# Working through a nanobody interface with a Subtercola DhaL domain-containing protein

Target, a DhaL domain-containing protein from Subtercola (possibly one domain of it): MVVDACTSWQSSLSQDAATFPATQAQAAQSAAGAASSDSVWQPLASDMAELVALAGDTSSEGMAKGQELFTDLSTRCGEIGVTVSAG

Starting nanobody: EVQLLESGGGLVQAGDSLRLSCAASGRTDIIRTMGWFRQAPGKEREFVAAINWSGGSTYYADSVKGRFTISRDNAKNTVYLQMNSLKPEDTAIYYCAALPPFRMLPVSREEGYGYWGQGTQVTVSS

Predicted structure:
């Protein structure tokens, strides 16, 4: 189920730089597993995977894409009852 | 879009204290970390301090530990930098910056910060 993926992603936003990359990668893995079982979750799994891939991108294009992806992730997690917000 | 506005800079004497403020507005839901950087004339911009928006973990450059304190007022979306025991070497333009939740760079690396204020001048005379 994607609730664990959304919950893990939210918890990563308060973690230190040493910890949060692994937590986000695990959340993306959980979402990918959920999407394998039920394709309705593929957009959320894509959001998480793309954000993990963007993590080192410091370009203005990466910033804009990251904002779009994070906004979409937050909306989708909110639809299943998990608040994902950085602040 | 995130907007950051610094205030509180000025001219003080060595040994004095000064408190800088950085007010965030707009899409504050995408601010993971707020940081302060400074740039002295003829020098590269350097990290001063940072605070996570949630959880409150703080980070300091070695040159300011014990003298500067970073804090946050959640109700005002504002971050403060309390600067005590100021030295002439602290003279610089101080910039507030925000690190988004989708960058895995250390909080001391300015390259990760995507939103920047205009800066506020701090001048410390001897």
């Amino acid at each position: 189920m994607v609730v664990d993926a959304c919950t893990s992603w939210q918890s990563s936003l308060s973690q230190d730089a040493a910890t949060f990359p692994a937590t986000q990668a695990q959340a993306a893995q959980s979402a990918a597993g959920a999407a394998s079982s039920d394709s309705v979750w593929q957009p959320l799994a894509s959001d998480m995977a793309e954000l993990v891939a963007l993590a080192g991108d410091t370009s203005s294009e990466g910033m804009a894409k990251g904002q779009e992806l994070f906004t979409d992730l937050s909306t989708r997690c909110g639809e299943i009852g998990v608040t994902v917000s950085a602040g | 879009e995130v907007q950051l506005l610094e205030s509180g800079g000025g001219l003080v004497q060595a040994g004095d204290s000064l408190r800088l403020s950085c007010a965030a507005s707009g899409r504050t839901d995408i601010i993971r970390t707020m940081g302060w950087f400074r740039q002295a004339p003829g020098k590269e911009r350097e990290f001063v301090a940072a605070i996570n928006w949630s959880g409150g973990s703080t980070y300091y450059a070695d040159s300011v530990k014990g003298r500067f304190t970073i804090s946050r007022d959640n109700a005002k979306n504002t971050v403060y930098l309390q600067m005590n025991s100021l030295k002439p070497e602290d003279t610089a333009i101080y910039y507030c910056a925000a690190l988004p939740p989708f960058r895995m760079l250390p909080v001391s690396r300015e390259e990760g910060y995507g939103y920047w204020g205009q800066g506020t001048q701090v001048t410390v005379s001897s």

The site spans target helices bearing F20, L51, M63, Q67 and F70, and target loops around T58 and A86. The nanobody's CDR1 meets target F20, Q67, F70, T71 and A86, CDR2 touches target G87, and CDR3 contacts several helical residues and the target's D57–S59 loop. Numbering is sequential along each chain and follows no antibody scheme.

All structures and binding effects here are computed, not measured. Each step mutates the best design so far, called the reference.

## Step 1: S54L and Y115W

Should S54L and Y115W go into the affinity-maturation round?

Result: Yes; together they are predicted to boost binding, and both enter the reference. In CDR2, S54 only grazes the target, whereas leucine packs against target L13, S14 and A86. In CDR3, W115 keeps tyrosine's contact with target M63 and trades a hydrogen bond to target Q67 for packing. Added nonpolar contact plausibly helps, though neither mutation is tested alone.

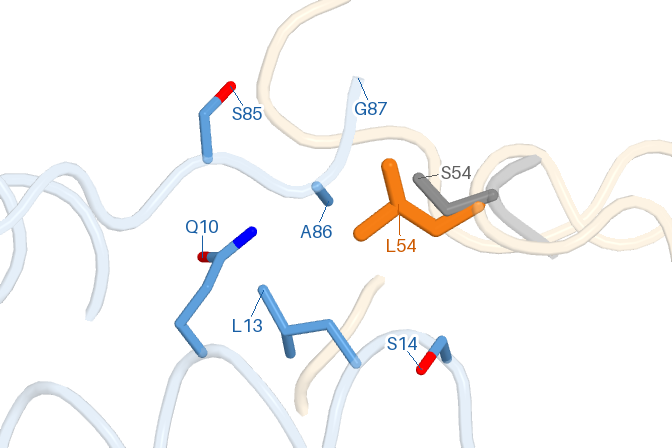
S54L near target L13, S14 and A86, with the old side chain gray, the new one orange and target residues blue. In every panel, a dashed line is a polar contact in that particular model; some don't hold up in repeat predictions, and the text doesn't count them.

## Step 2: M104A

Is M104A deleterious to binding of the target?

Result: No; it is predicted to be advantageous and is carried forward. This CDR3 residue loses contact with target P21 but still packs against target F20 and A55, keeping its backbone hydrogen bond with the latter. Methionine's length appears unnecessary here.

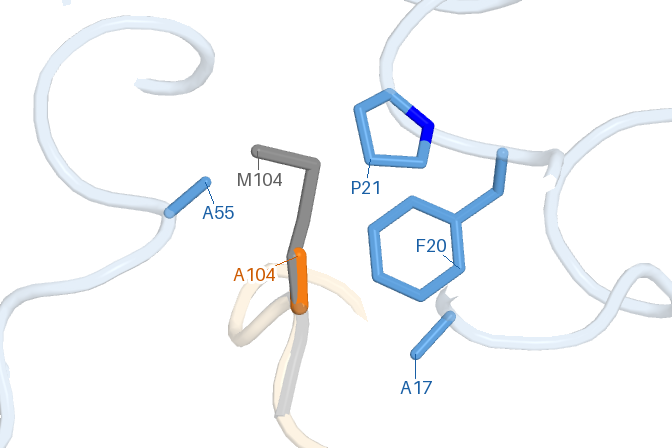
M104A beside target F20, P21 and A55.

## Step 3: R103S and L105I

Is the R103S/L105I variant a poorer binder than the reference?

Result: Yes, a far poorer one in the prediction, so it is dropped. In CDR3, R103 hydrogen-bonds to the backbone of target D57, T58 and S59 and packs against target T58 and M63. Serine, probably too short, loses all of this. I105 retains leucine's contact with target T58 and adds target G56.

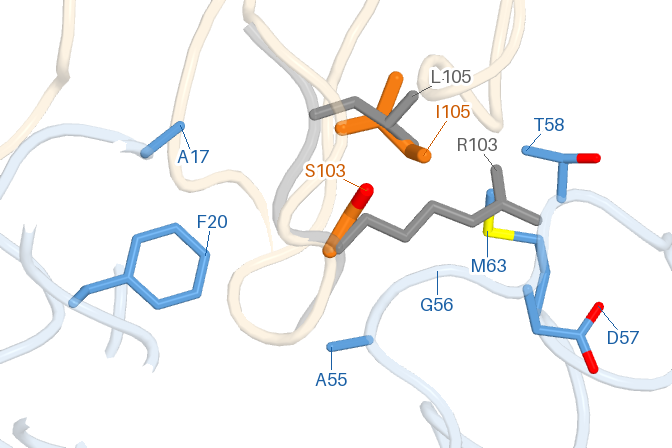
R103S and L105I near target G56, D57, T58 and M63.

## Step 4: I30L and R32H

What is the binding consequence of I30L with R32H?

Result: Enhanced predicted binding; both CDR1 mutations join the reference. Like their predecessors, L30 packs against target Q67 and F70, while H32 lies against target L13 and F20 and hydrogen-bonds to the target's Q15 backbone. Elsewhere, the binder's P101 backbone gains a hydrogen bond to target Q24. Contacts at the mutated positions do not explain the gain.

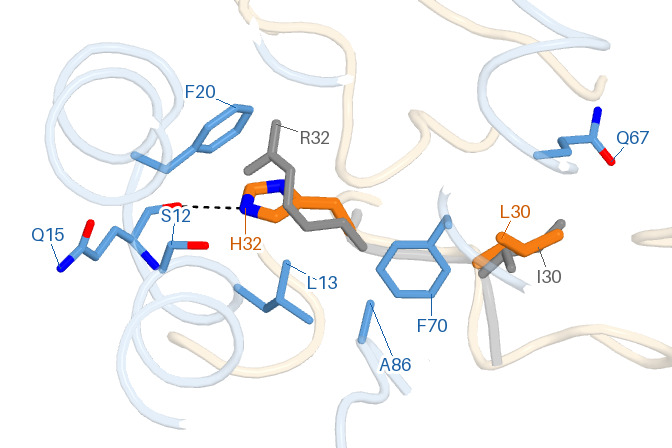
I30L and R32H among target L13, Q15, F20, Q67 and F70.

## Step 5: Y59V and R103K

Should Y59V and R103K be taken into affinity maturation?

Result: No; they are predicted to undermine binding severely. In CDR2, valine loses Y59's hydrogen bond to target D16. K103 keeps the positive charge and bonds to the backbone of target L54 and D57, but no longer to target T58 or S59. Lysine's single amine probably cannot reproduce arginine's spread of donors, although either mutation could contribute.

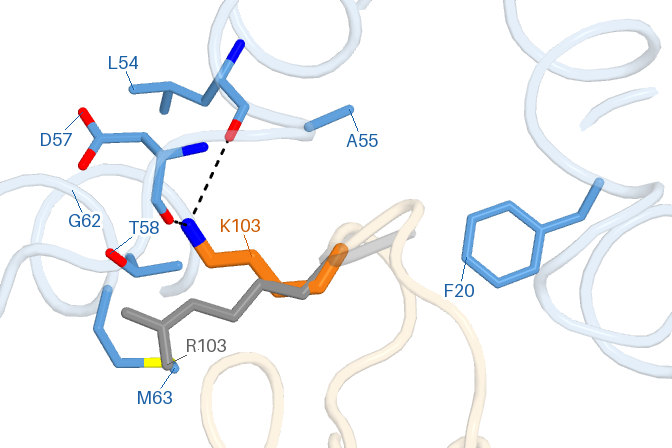
R103K near target L54, D57, T58 and M63.

## Step 6: F102L and R103Y

Is the F102L/R103Y pair deleterious to binding?

Result: Yes, strongly so in the model, and the reference stands. Beforehand, F102 in CDR3 rests against target L51, M63, G66 and Q67, while R103 holds the target's D57–S59 loop. The variant cannot be placed reliably on the target, so its contacts are unknown.

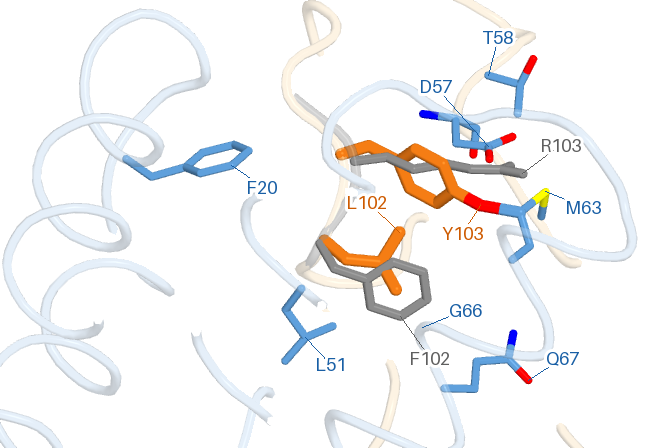
F102L and R103Y with target L51, T58, M63 and Q67.

## Step 7: Y59K and F102T

Does the Y59K/F102T variant bind more poorly than the reference?

Result: Yes, predicted binding is far poorer, and it is discarded. No dependable bound arrangement emerges. Small, polar threonine seems ill suited to replace F102's ring against target L51 and M63, but the tyrosine that bonds to target D16 is also gone.

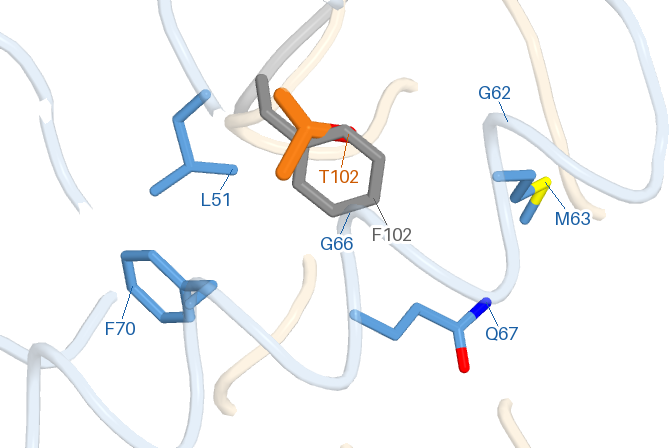
F102T beside target L51, M63, G66 and Q67.

## Step 8: H32N

How does H32N affect binding of the target?

Result: Predicted binding is reduced, so H32 stays. Asparagine hydrogen-bonds to the backbone of target L13 instead of Q15 and gives up histidine's packing against target L13 and F20. Arginine and histidine both supply that packing, suggesting that a hydrogen bond alone serves this position less well.

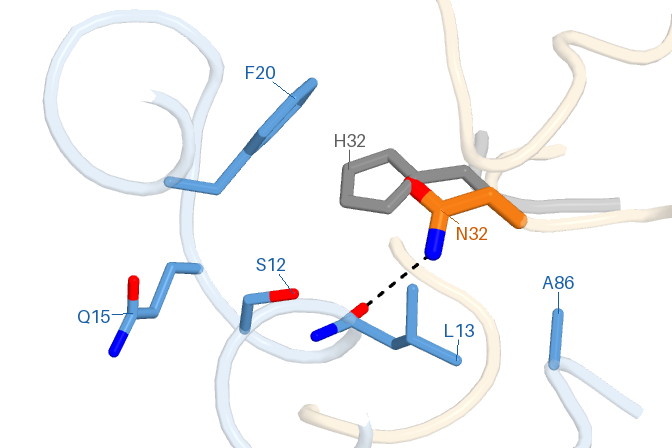
H32N near target L13, Q15 and F20.

## Step 9: P101V and R103I

Do P101V and R103I belong in the affinity-maturation round?

Result: No; they are expected to weaken binding. In CDR3, V101 packs against target L13 and F70 but lacks proline's contact with target A86 and backbone hydrogen bond to target Q24. I103 still touches target M63, but its hydrocarbon side chain cannot hydrogen-bond to the loop. Binder W115 also loses its packing.

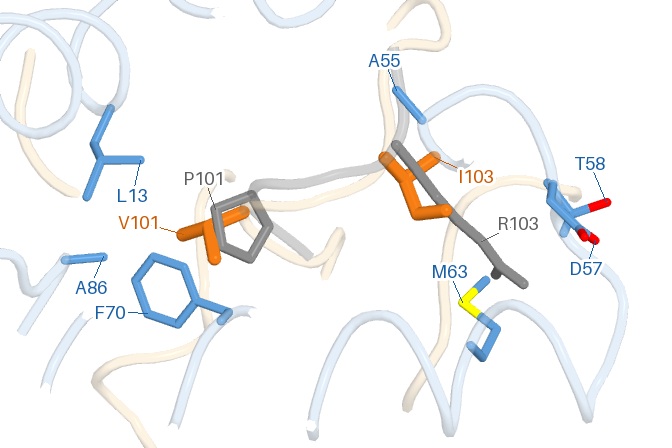
P101V and R103I among target L13, T58, M63 and F70.

## Step 10: F102Y and R103S

Is F102Y with R103S deleterious to binding?

Result: Yes, the computed loss is large, and neither is kept. Y102 preserves phenylalanine's contacts and adds target F70. Serine again forfeits the loop hydrogen bonds, and binder W115 loses its packing against target M63 and Q67. R103S is the likelier cause, though tyrosine's own effect is unresolved.

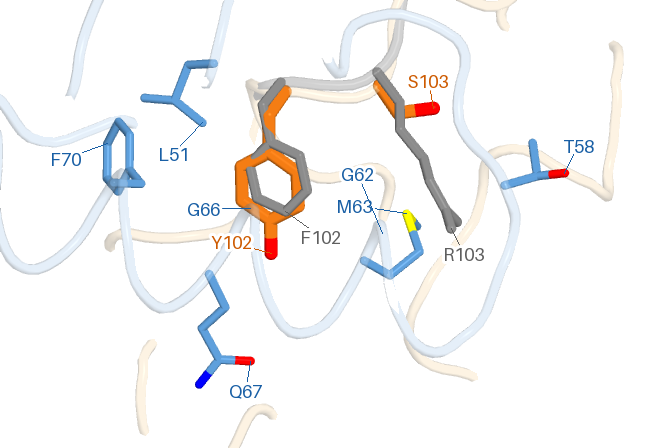
F102Y and R103S near target L51, T58, M63 and F70.

## Step 11: S57H and E111D

Is the S57H/E111D variant a poorer binder than the reference?

Result: Yes, it is modelled as poorer and is set aside. In CDR2, S57 hardly reaches target D16, whereas histidine packs against it and bonds to the target's S14 backbone. In CDR3, D111 touches target T58 as glutamate does. These contacts leave the decline unexplained.

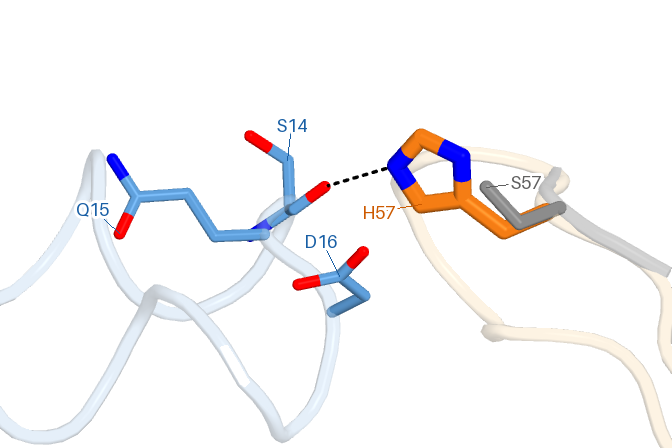
S57H beside target S14, Q15 and D16.

## Step 12: I31V and P100W

What do I31V and P100W together mean for binding?

Result: Greatly reduced predicted binding, leaving the reference unchanged. I31 in CDR1 only skims target A86 and G87, while P100 in CDR3 sits against target M63. Replacing compact, rigid proline with tryptophan may crowd the site or reshape CDR3, but the modelled complex is too uncertain to tell.

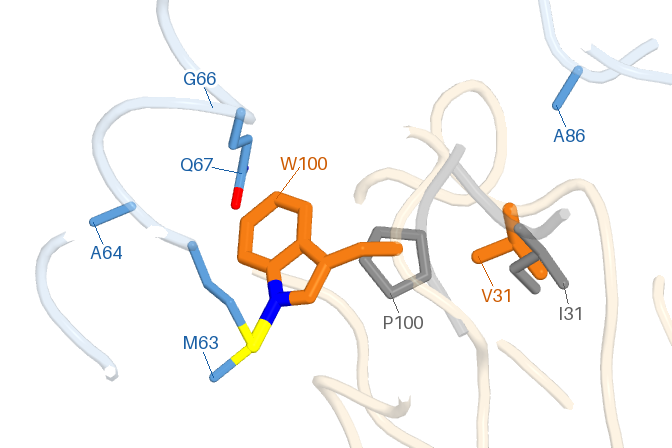
I31V and P100W with target M63, Q67 and A86.

## Step 13: N52Q and R103D

Should N52Q and R103D go forward into affinity maturation?

Result: No; they are predicted to undermine binding sharply. In CDR2, Q52 swaps asparagine's hydrogen bond to target D16 for one to the target's Q15 backbone. D103 loses the loop bonds, as expected of a short carboxylate that cannot donate to backbone carbonyls. Binder A104 also loses its backbone bond with target A55.

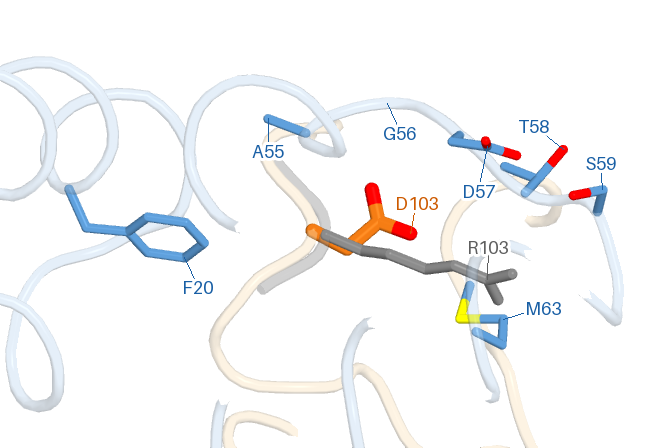
R103D near target D57, T58, S59 and M63.

## Step 14: E111L

Is E111L deleterious to binding of the target?

Result: No, it is predicted to be about neutral, and the reference keeps E111. Glutamate and leucine both pack against target T58, so a negative charge seems unnecessary at this position.

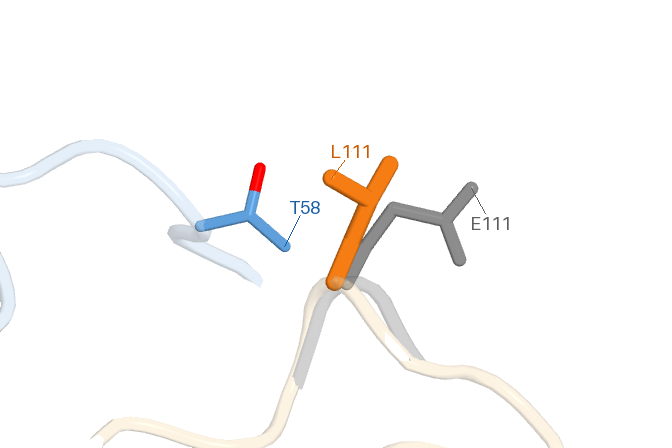
E111L beside target T58.

## Step 15: R103Q

Is the R103Q variant a poorer binder than the reference?

Result: Yes, far poorer by prediction, so arginine stays. Glutamine touches target G56 and M63 and bonds to the backbone of target D57, but not T58 or S59. Binder A104 and W115 also lose contacts. This lone mutation isolates the importance of R103, which probably comes from the reach and multiple donors of its guanidinium group.

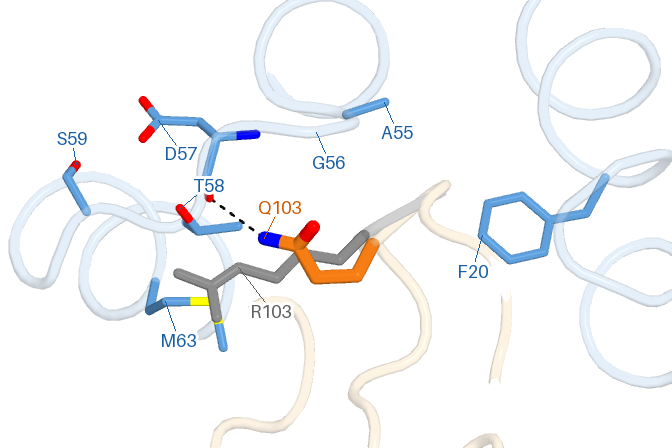
R103Q near target G56, D57, T58, S59 and M63.

## Step 16: L30D and L54G

What is the binding consequence of L30D with L54G?

Result: Much weaker predicted binding; both leucines stay. The variant has no trustworthy placement on the target. Aspartate puts a charge where L30 packs against target Q67 and F70, and glycine removes the side chain covering target L13, S14 and A86. Either could be costly.

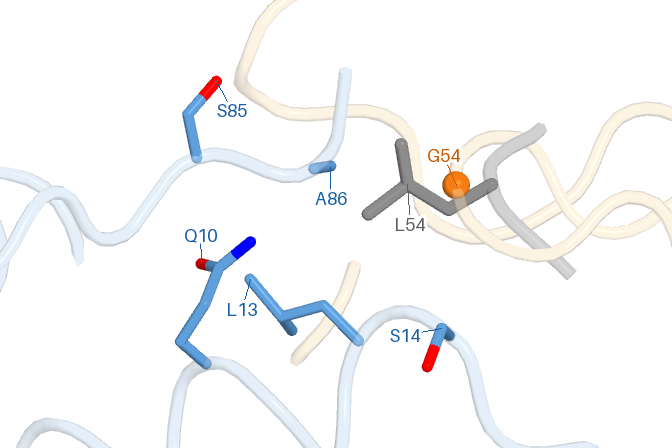
L54G near target L13, S14 and A86.

## Step 17: R103F and A104G

Should R103F and A104G go into the affinity-maturation round?

Result: No; computed binding falls steeply. F103 packs against target D57, T58 and M63 without replacing arginine's hydrogen bonds. G104 only brushes target F20 and P21 and loses the backbone bond with target A55. Packing alone apparently does not satisfy the loop, although the mutations' effects are mixed together.

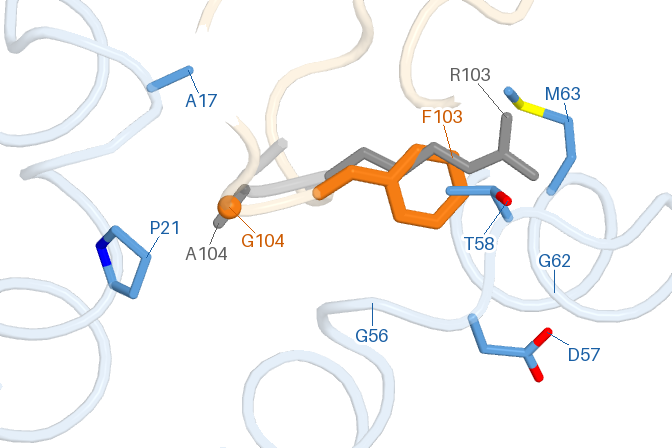
R103F and A104G among target P21, D57, T58 and M63.

## Step 18: G55S and A104G

Is G55S with A104G deleterious to binding?

Result: No; the pair is predicted to be advantageous and enters the reference. In CDR2, S55 packs against target S14, which glycine scarcely reaches. With R103 present, G104 keeps the backbone bond with target A55, despite losing alanine's packing against target F20 and P21. Binder H32 and L99 gain contact with target A17. Neither mutation can be credited alone, but glycine's acceptability here points to R103F as the main liability in step 17.

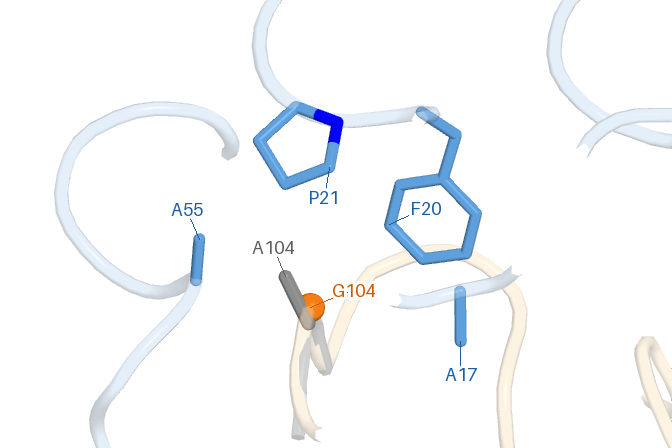
A104G beside target A17, F20, P21 and A55.

## Step 19: R27F

Is the R27F variant a poorer binder than the reference?

Result: Yes, it is predicted to be poorer, so R27 stays. This CDR1 arginine hydrogen-bonds to target T71, whereas phenylalanine makes no lasting target contact. A new bond from binder D29 to target S85 apparently fails to compensate.

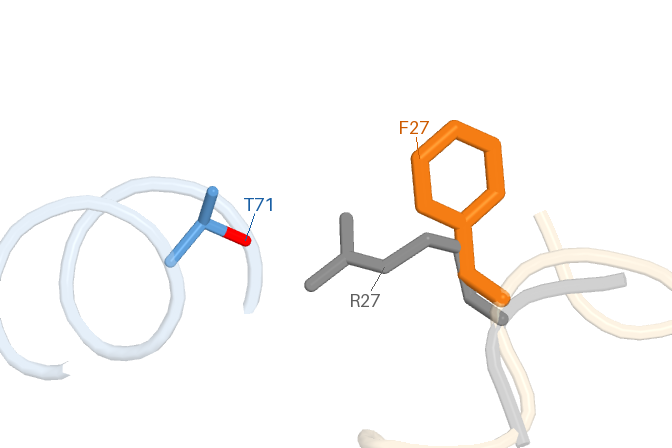
R27F near target T71.

## The best design

The design from step 18 is best overall, with far better predicted binding than the start. It carries I30L, R32H, S54L, G55S, M104G (by way of alanine) and Y115W.

Final nanobody: EVQLLESGGGLVQAGDSLRLSCAASGRTDLIHTMGWFRQAPGKEREFVAAINWLSGSTYYADSVKGRFTISRDNAKNTVYLQMNSLKPEDTAIYYCAALPPFRGLPVSREEGYGWWGQGTQVTVSS

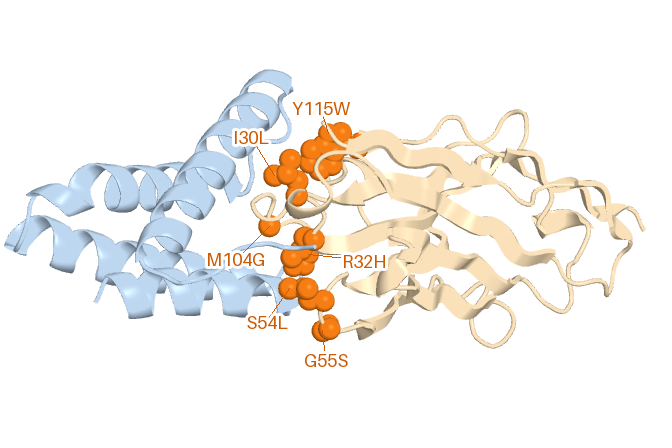
The whole final complex, with the target pale blue, the binder pale orange and side chains that differ from the start as orange spheres.

## What this target wants from a binder

The predictions most clearly favor arginine at binder position 103, hydrogen-bonding to the target's D57–S59 backbone. Every variant replacing it fares worse, even with lysine, although only glutamine is tested alone. Beside it, they favor a small residue at 104 that keeps the backbone bond with target A55.

Against target L51, M63, Q67 and F70, the favored design presents largely nonpolar side chains: L30, P100, P101, F102 and W115. Its L54 and S55 cover target L13, S14 and A86. Evidence for these positions comes from paired mutations, so their individual shares are uncertain. Single mutations support binder H32, which combines packing with a hydrogen bond, and binder R27, which bonds to target T71.

The predictions disfavor trading those hydrogen bonds for hydrophobic bulk and, more tentatively, shrinking binder F102 or L54, enlarging P100 or placing an acid at position 30. Extra contacts alone do not guarantee better predicted binding.